# Nanobody variants against a bacterial core-binding domain protein

The target was a bacterial core-binding (CB) domain-containing protein.

Target sequence: MSPTELERYHRLYELHLTNLTLQGKRPATIDAYSRAVRRISEFFDRSPDTLSTTDLKNFFASLISTHSWSTVKLDRSGLQFFYCHTLNY

Starting nanobody, numbered sequentially along the chain: QVQLQESGGGLVQPGGSLRLSCAASGDTSSLYFMGWYRQSPGKQRELVATILSTLGKAHVYSVKGRFTISRENAKNAWYLQMNSLKPEDTGVYYCHAYLVLGRESWGQGTQVTVSS

All structures and effects were computed predictions, and nothing was measured in the lab.

(1) Carrying L52I/V100G, the binder formed a complex predicted to be far less stable than the parent's. In the parent, CDR2 residue L52 only grazed target E42 and D45, while V100 in CDR3 lay against target R38 and hydrogen-bonded through its backbone to target Y13. The variant could not be placed reliably. Glycine may have loosened CDR3, but the two mutations were not separated.

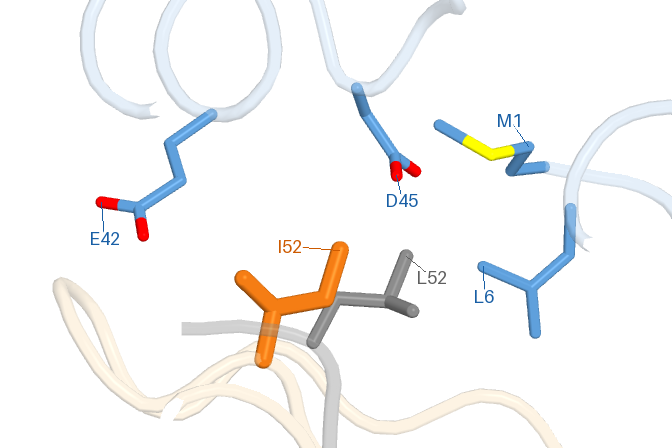
L52I, with the old side chain in gray, the new one in orange, and target M1, L6, E42 and D45 in blue. Only one of the repeated predictions is pictured each time, with dashes for its possible hydrogen bonds; the text goes by what most predictions agree on, which may be fewer bonds.

(2) Y98A/V100A was expected to weaken the complex greatly. The parent's Y98, in CDR3, rested on target H10 and E14 and hydrogen-bonded to E14. No dependable binding mode emerged, possibly because two alanines left the loop too little surface to cover the target helices.

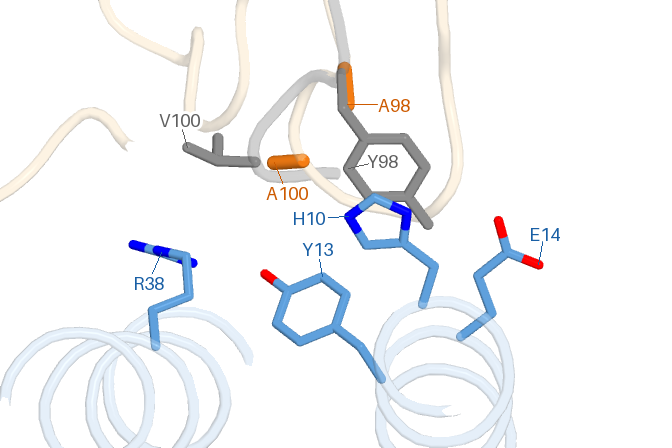
Y98A/V100A beside target H10, Y13, E14 and R38.

(3) Variant Y98T/V100W gave a large loss in predicted affinity. It removed the ring beside target H10 and E14 and put a much bulkier residue where valine had met target R38. The position of the binder became uncertain, so neither lost packing nor crowding could be confirmed.

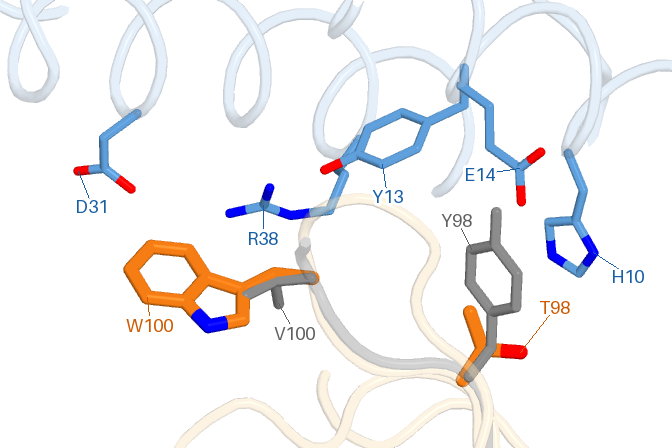
Y98T/V100W with target H10, Y13, E14, D31 and R38.

(4) Y32R/K57R in the binder sharply weakened modelled binding. Y32 in CDR1 had hydrogen-bonded to target Y9 and nestled among target Y9, R38 and E42, while K57 in CDR2 had leaned on target D45. No trustworthy complex resulted. K57R preserved charge, whereas Y32R replaced a ring with a positive group that target R38 might repel.

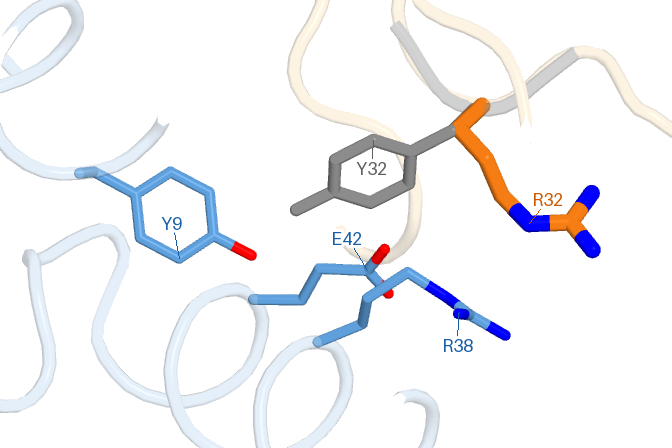
Y32R near target Y9, R38 and E42.

(5) With Y32E/Y98W, the computed complex appeared far less stable than the parent's. Both tyrosines had supplied hydrogen bonds, to target Y9 and E14 respectively, and the variant had no well-defined placement. An acid near target E42 or an oversized ring against target H10 could have been responsible.

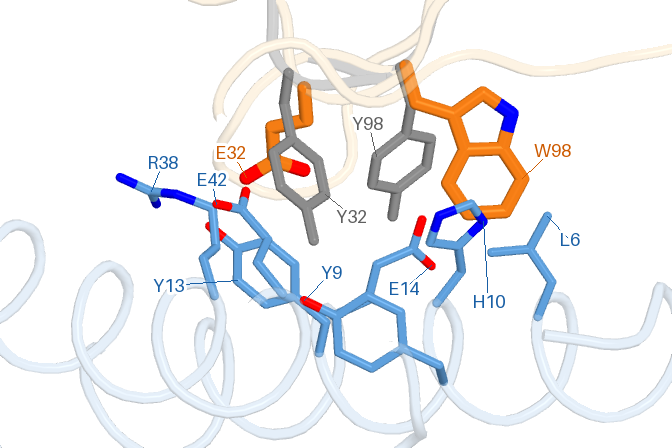
Y32E/Y98W among target Y9, H10, E14, R38 and E42.

(6) H59S was expected to weaken the complex. In CDR2, H59 had bridged two target loop residues, hydrogen-bonding to the backbone of M1 and to D45. Serine kept only a faint contact with D45, and was probably too short to span the two.

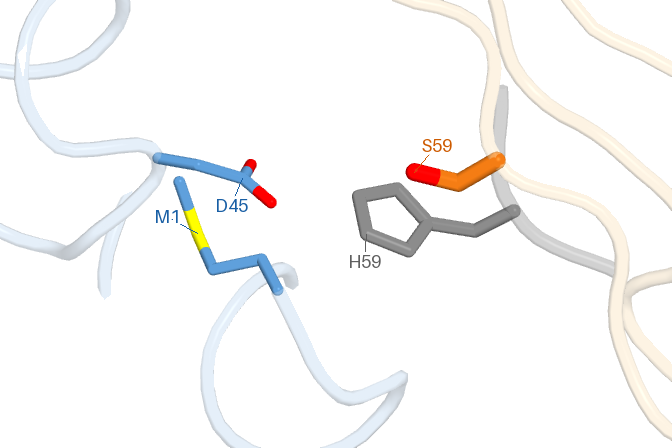
H59S with target M1 and D45.

(7) Variant K57W/V100L showed a large drop in predicted affinity. Tryptophan removed a positive charge beside target D45, and leucine enlarged the side chain that had met target R38. Either might have hurt, but the variant's docking was too uncertain to reveal new contacts.

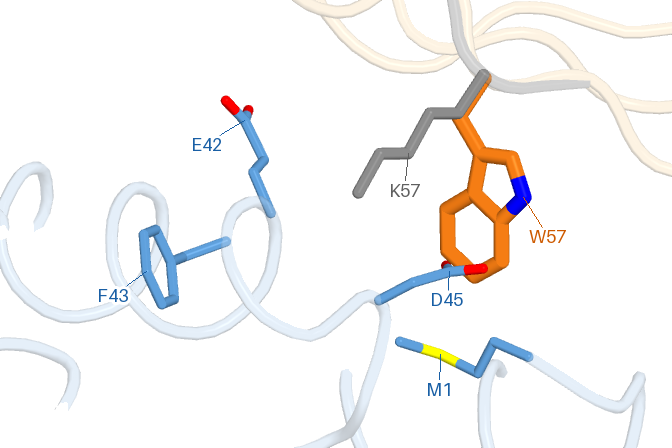
K57W near target M1, E42, F43 and D45.

(8) Y98L in the binder greatly strengthened predicted binding, and this variant became the parent. Leucine stayed against target H10 but gave up tyrosine's packing and hydrogen bond with target E14. Binder F33 gained contact with target Y9, while binder E104 came near the like-charged target E14. The tyrosine's hydrogen bond was apparently dispensable, and a smaller, nonpolar side chain may have let the surfaces settle together better.

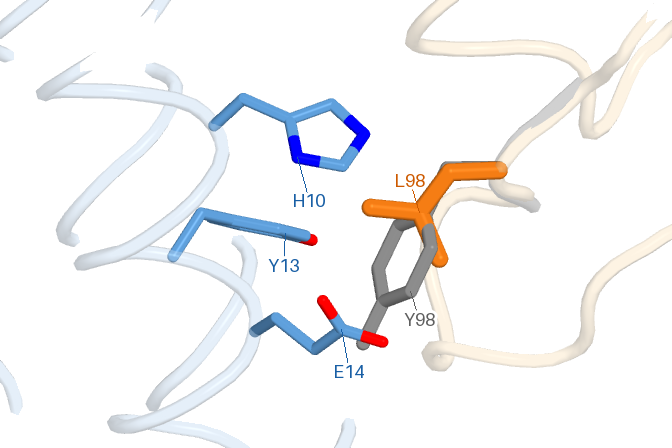
Y98L beside target H10, Y13 and E14.

(9) Carrying H96D/G102Q, the modelled complex appeared far less stable than the parent's. These CDR3 positions had only brushed target H10 and L17, respectively, and neither replacement held a lasting contact. The binder shifted, so that its Y32 lost both packing and hydrogen bonding with target Y9, and its V100 lost the backbone bond to target Y13. The damage therefore seemed largely indirect.

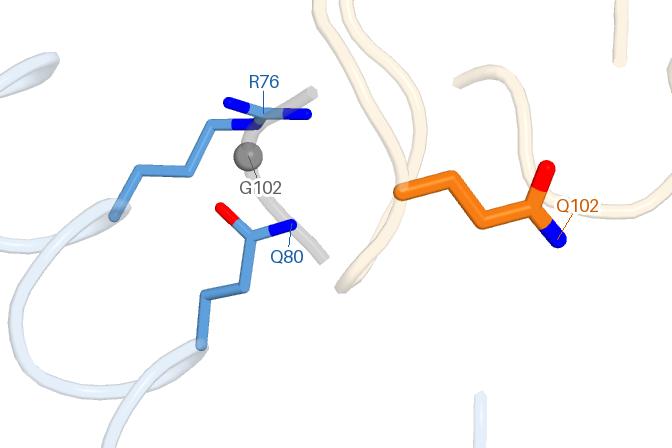
G102Q with target R76 and Q80.

(10) F33Y/V100T was expected to weaken the complex severely. In CDR1, F33 had lain against target Y9, H10 and Y13, whereas tyrosine met L6 and H10 in a shifted pose. T100 only skimmed target Y13 and L17, without valine's backbone bond to Y13 or its packing against R38. New contact between binder L52 and target E42 did not compensate. Both mutations added hydroxyls, perhaps unwelcome at closely packed sites.

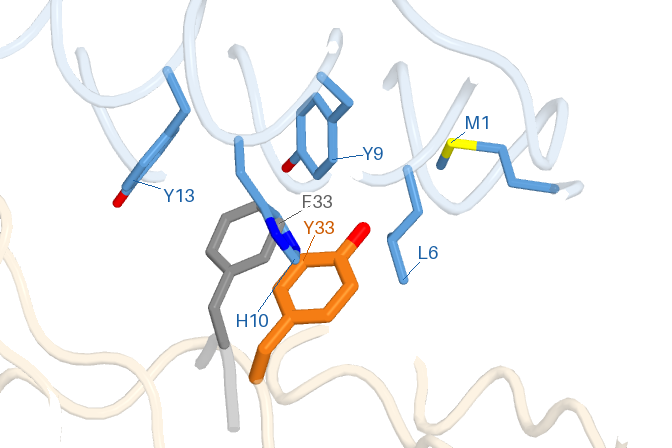
F33Y among target L6, Y9, H10 and Y13.

(11) Variant F33T came out about level in predicted affinity, and the parent was kept. Threonine lost the ring's packing against target Y9, H10 and Y13, retaining a light touch on H10. Meanwhile, binder Y37 gained a hydrogen bond to target E7 and binder Y61 reached target S2, which may have offset the loss.

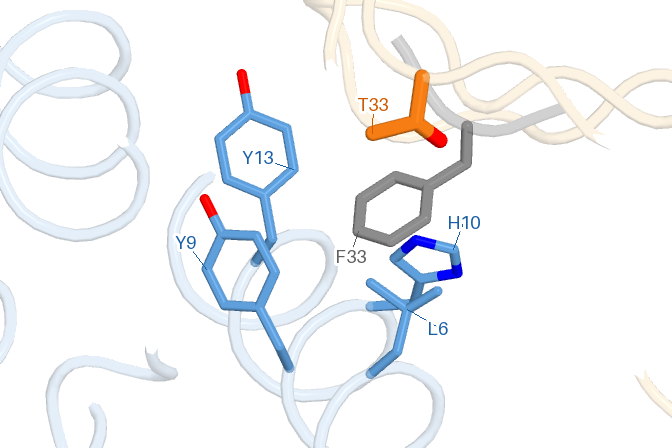
F33T with target L6, Y9, H10 and Y13.

(12) Y32S/L55M in the binder greatly weakened computed binding. Y32 had hydrogen-bonded to target Y9 and sat against Y9, Y13 and R38, while L55 in CDR2 had no consistent partner. No reliable arrangement was found. Loss of the tyrosine seemed the likelier cause, though it was not tested alone.

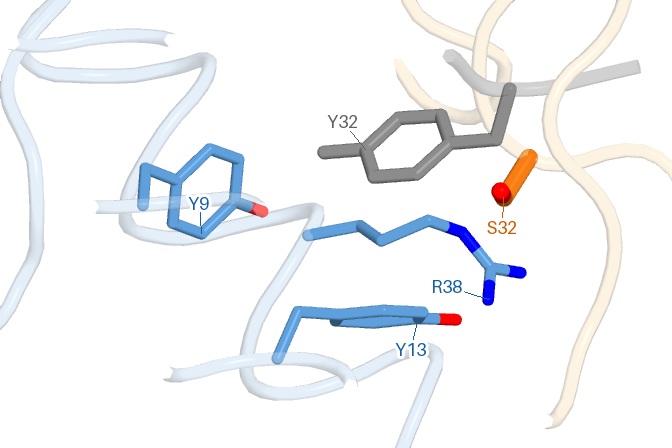
Y32S beside target Y9, Y13 and R38.

(13) With F33D/T54I, the complex was predicted to be far less stable than the parent's. T54 in CDR2 had made only marginal contact with target E42, and the variant's contacts could not be resolved. Since threonine had been tolerated at binder position 33, ring loss alone was an unlikely explanation. A charge buried against target Y9, H10 and Y13 might have been costly, as might the isoleucine.

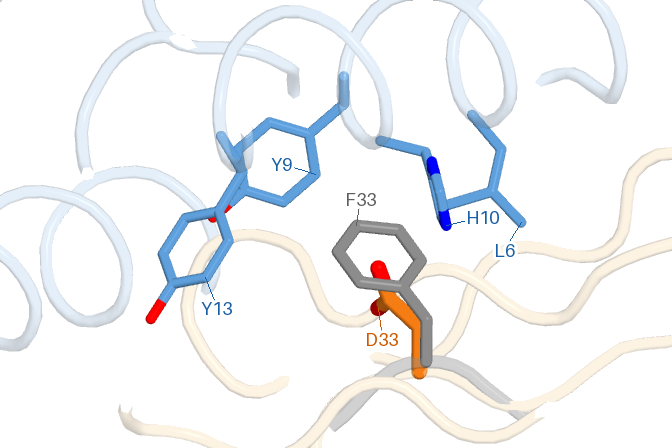
F33D near target L6, Y9, H10 and Y13.

(14) Y32F/F33E was expected to destabilize the complex heavily. It removed the hydroxyl available to bond with target Y9 and put an acid where F33 had faced the target's aromatic patch. The binder found no convincing orientation. This fitted a penalty for negative charge at position 33, but the missing hydroxyl could also have mattered.

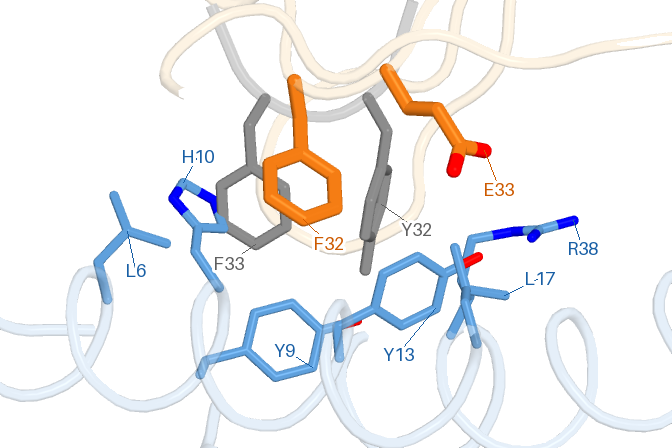
Y32F/F33E with target Y9, H10, Y13 and R38.

(15) Variant I51Y brought a large loss in predicted affinity. I51 in CDR2 had no persistent target contact and the variant could not be positioned with confidence, so contacts did not explain the result. The larger ring may have disturbed the nanobody's own packing.

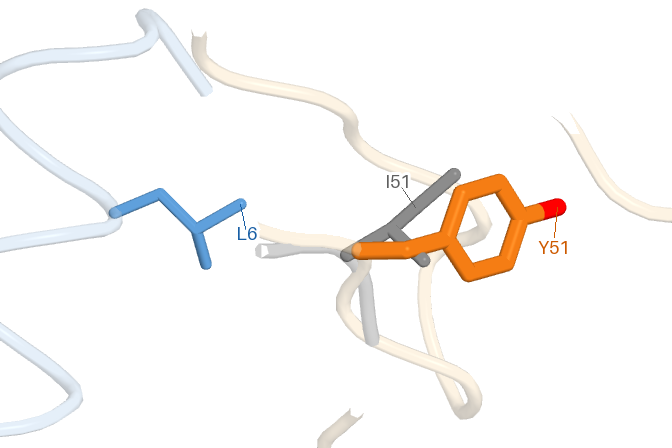
I51Y shown with target L6.

(16) V100R/L101S in the binder strengthened predicted binding, and both mutations joined Y98L in the parent. R100 still lay against target R38 despite their like charges, and its backbone now bonded to target S34 and R38 instead of Y13. L101 had rested on target D31, whereas serine lightly touched I30, D31 and S34. Binder Y37 and L47 gained contact with target H10, and Y37 hydrogen-bonded to target E14. These additions may have outweighed the repulsion, although neither mutation could be credited alone.

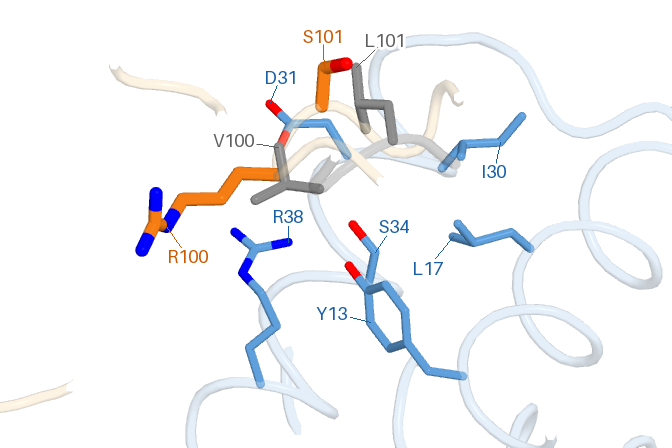
V100R/L101S among target Y13, I30, D31, S34 and R38.

(17) Carrying Y32V/L99I, the computed complex appeared far less stable than the parent's. Valine lacked the ring and hydroxyl with which Y32 had engaged target Y9, Y13 and R38, while L99 in CDR3 had scarcely reached target Y13. No credible placement emerged. Losing the tyrosine was again a plausible cause, but an effect on CDR3 shape was not excluded.

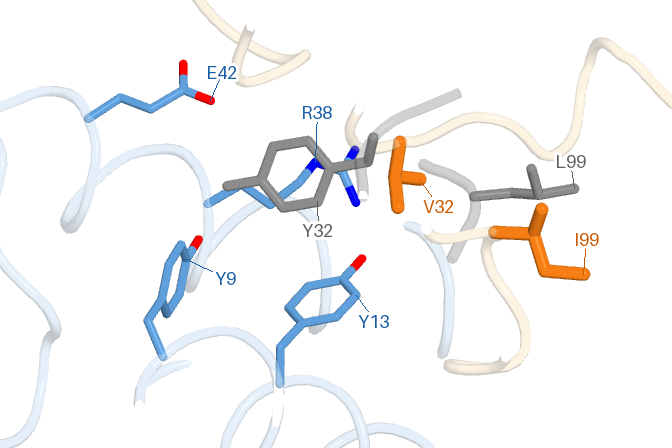
Y32V/L99I near target Y9, Y13, R38 and E42.

(18) F33T/L98F was expected to strengthen the complex, and both mutations were kept. T33 retained packing with target L6 and H10, gave up Y9 and Y13, and added a hydrogen bond to H10. F98 covered target H10, Y13 and E14, as leucine had. The pose shifted, bringing binder L47 onto target P3 and binder K57 onto target D45, while binder Y61 bonded to the target M1 backbone. Binder Y32 lost target Y13, and binder Y37 lost target H10 and E14. F33T had been neutral in an earlier parent, so the smaller residue may have complemented the larger one at 98, but L98F was never tested alone.

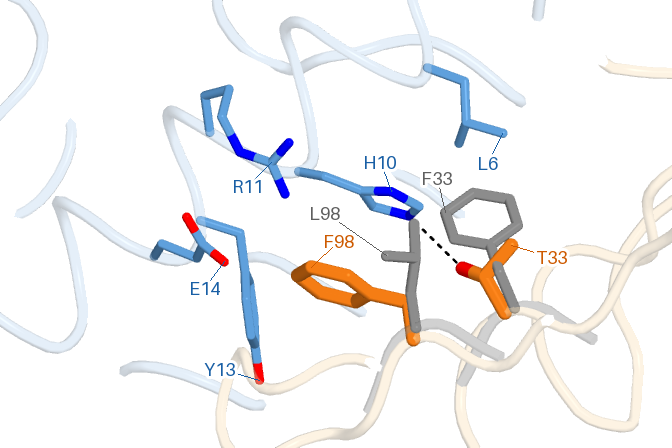
F33T/L98F with target L6, H10, R11, Y13 and E14.

The best design was variant 18, which differed from the start by F33T/Y98F/V100R/L101S and was predicted to bind far better.

Final sequence: QVQLQESGGGLVQPGGSLRLSCAASGDTSSLYTMGWYRQSPGKQRELVATILSTLGKAHVYSVKGRFTISRENAKNAWYLQMNSLKPEDTGVYYCHAFLRSGRESWGQGTQVTVSS

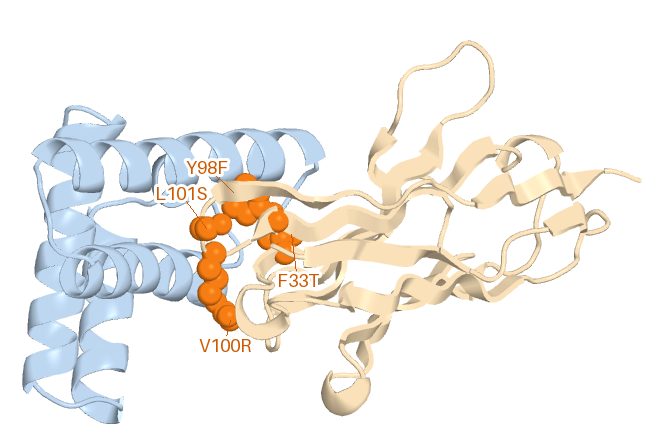
The whole final complex, with the target in pale blue, the binder in pale orange and side chains that differ from the start as orange spheres.

Against the target's helices, the predictions favored tyrosine at binder position 32, bonded to target Y9 and lying against R38. Every variant replacing it fared far worse, though each carried a second mutation. At binder position 98, they favored nonpolar leucine or phenylalanine over target H10, Y13 and E14. Position 33 accepted phenylalanine or threonine beside target H10. Position 100 contributed backbone hydrogen bonding and packing against target R38, using valine or, together with S101, arginine.

Around this center, the predictions favored binder H59 bridging target M1 and D45. In the best design it was supported by K57 against target D45, S53 bonded to target E42, and framework L47 and Y61 on the target's N-terminus, while binder E104 formed a salt bridge with target R11. The predictions argued directly against shortening H59 to serine or enlarging I51 to tyrosine. On evidence from paired mutations only, they also disfavored acids at binder positions 32, 33 and 96, and glycine or alanine at 100.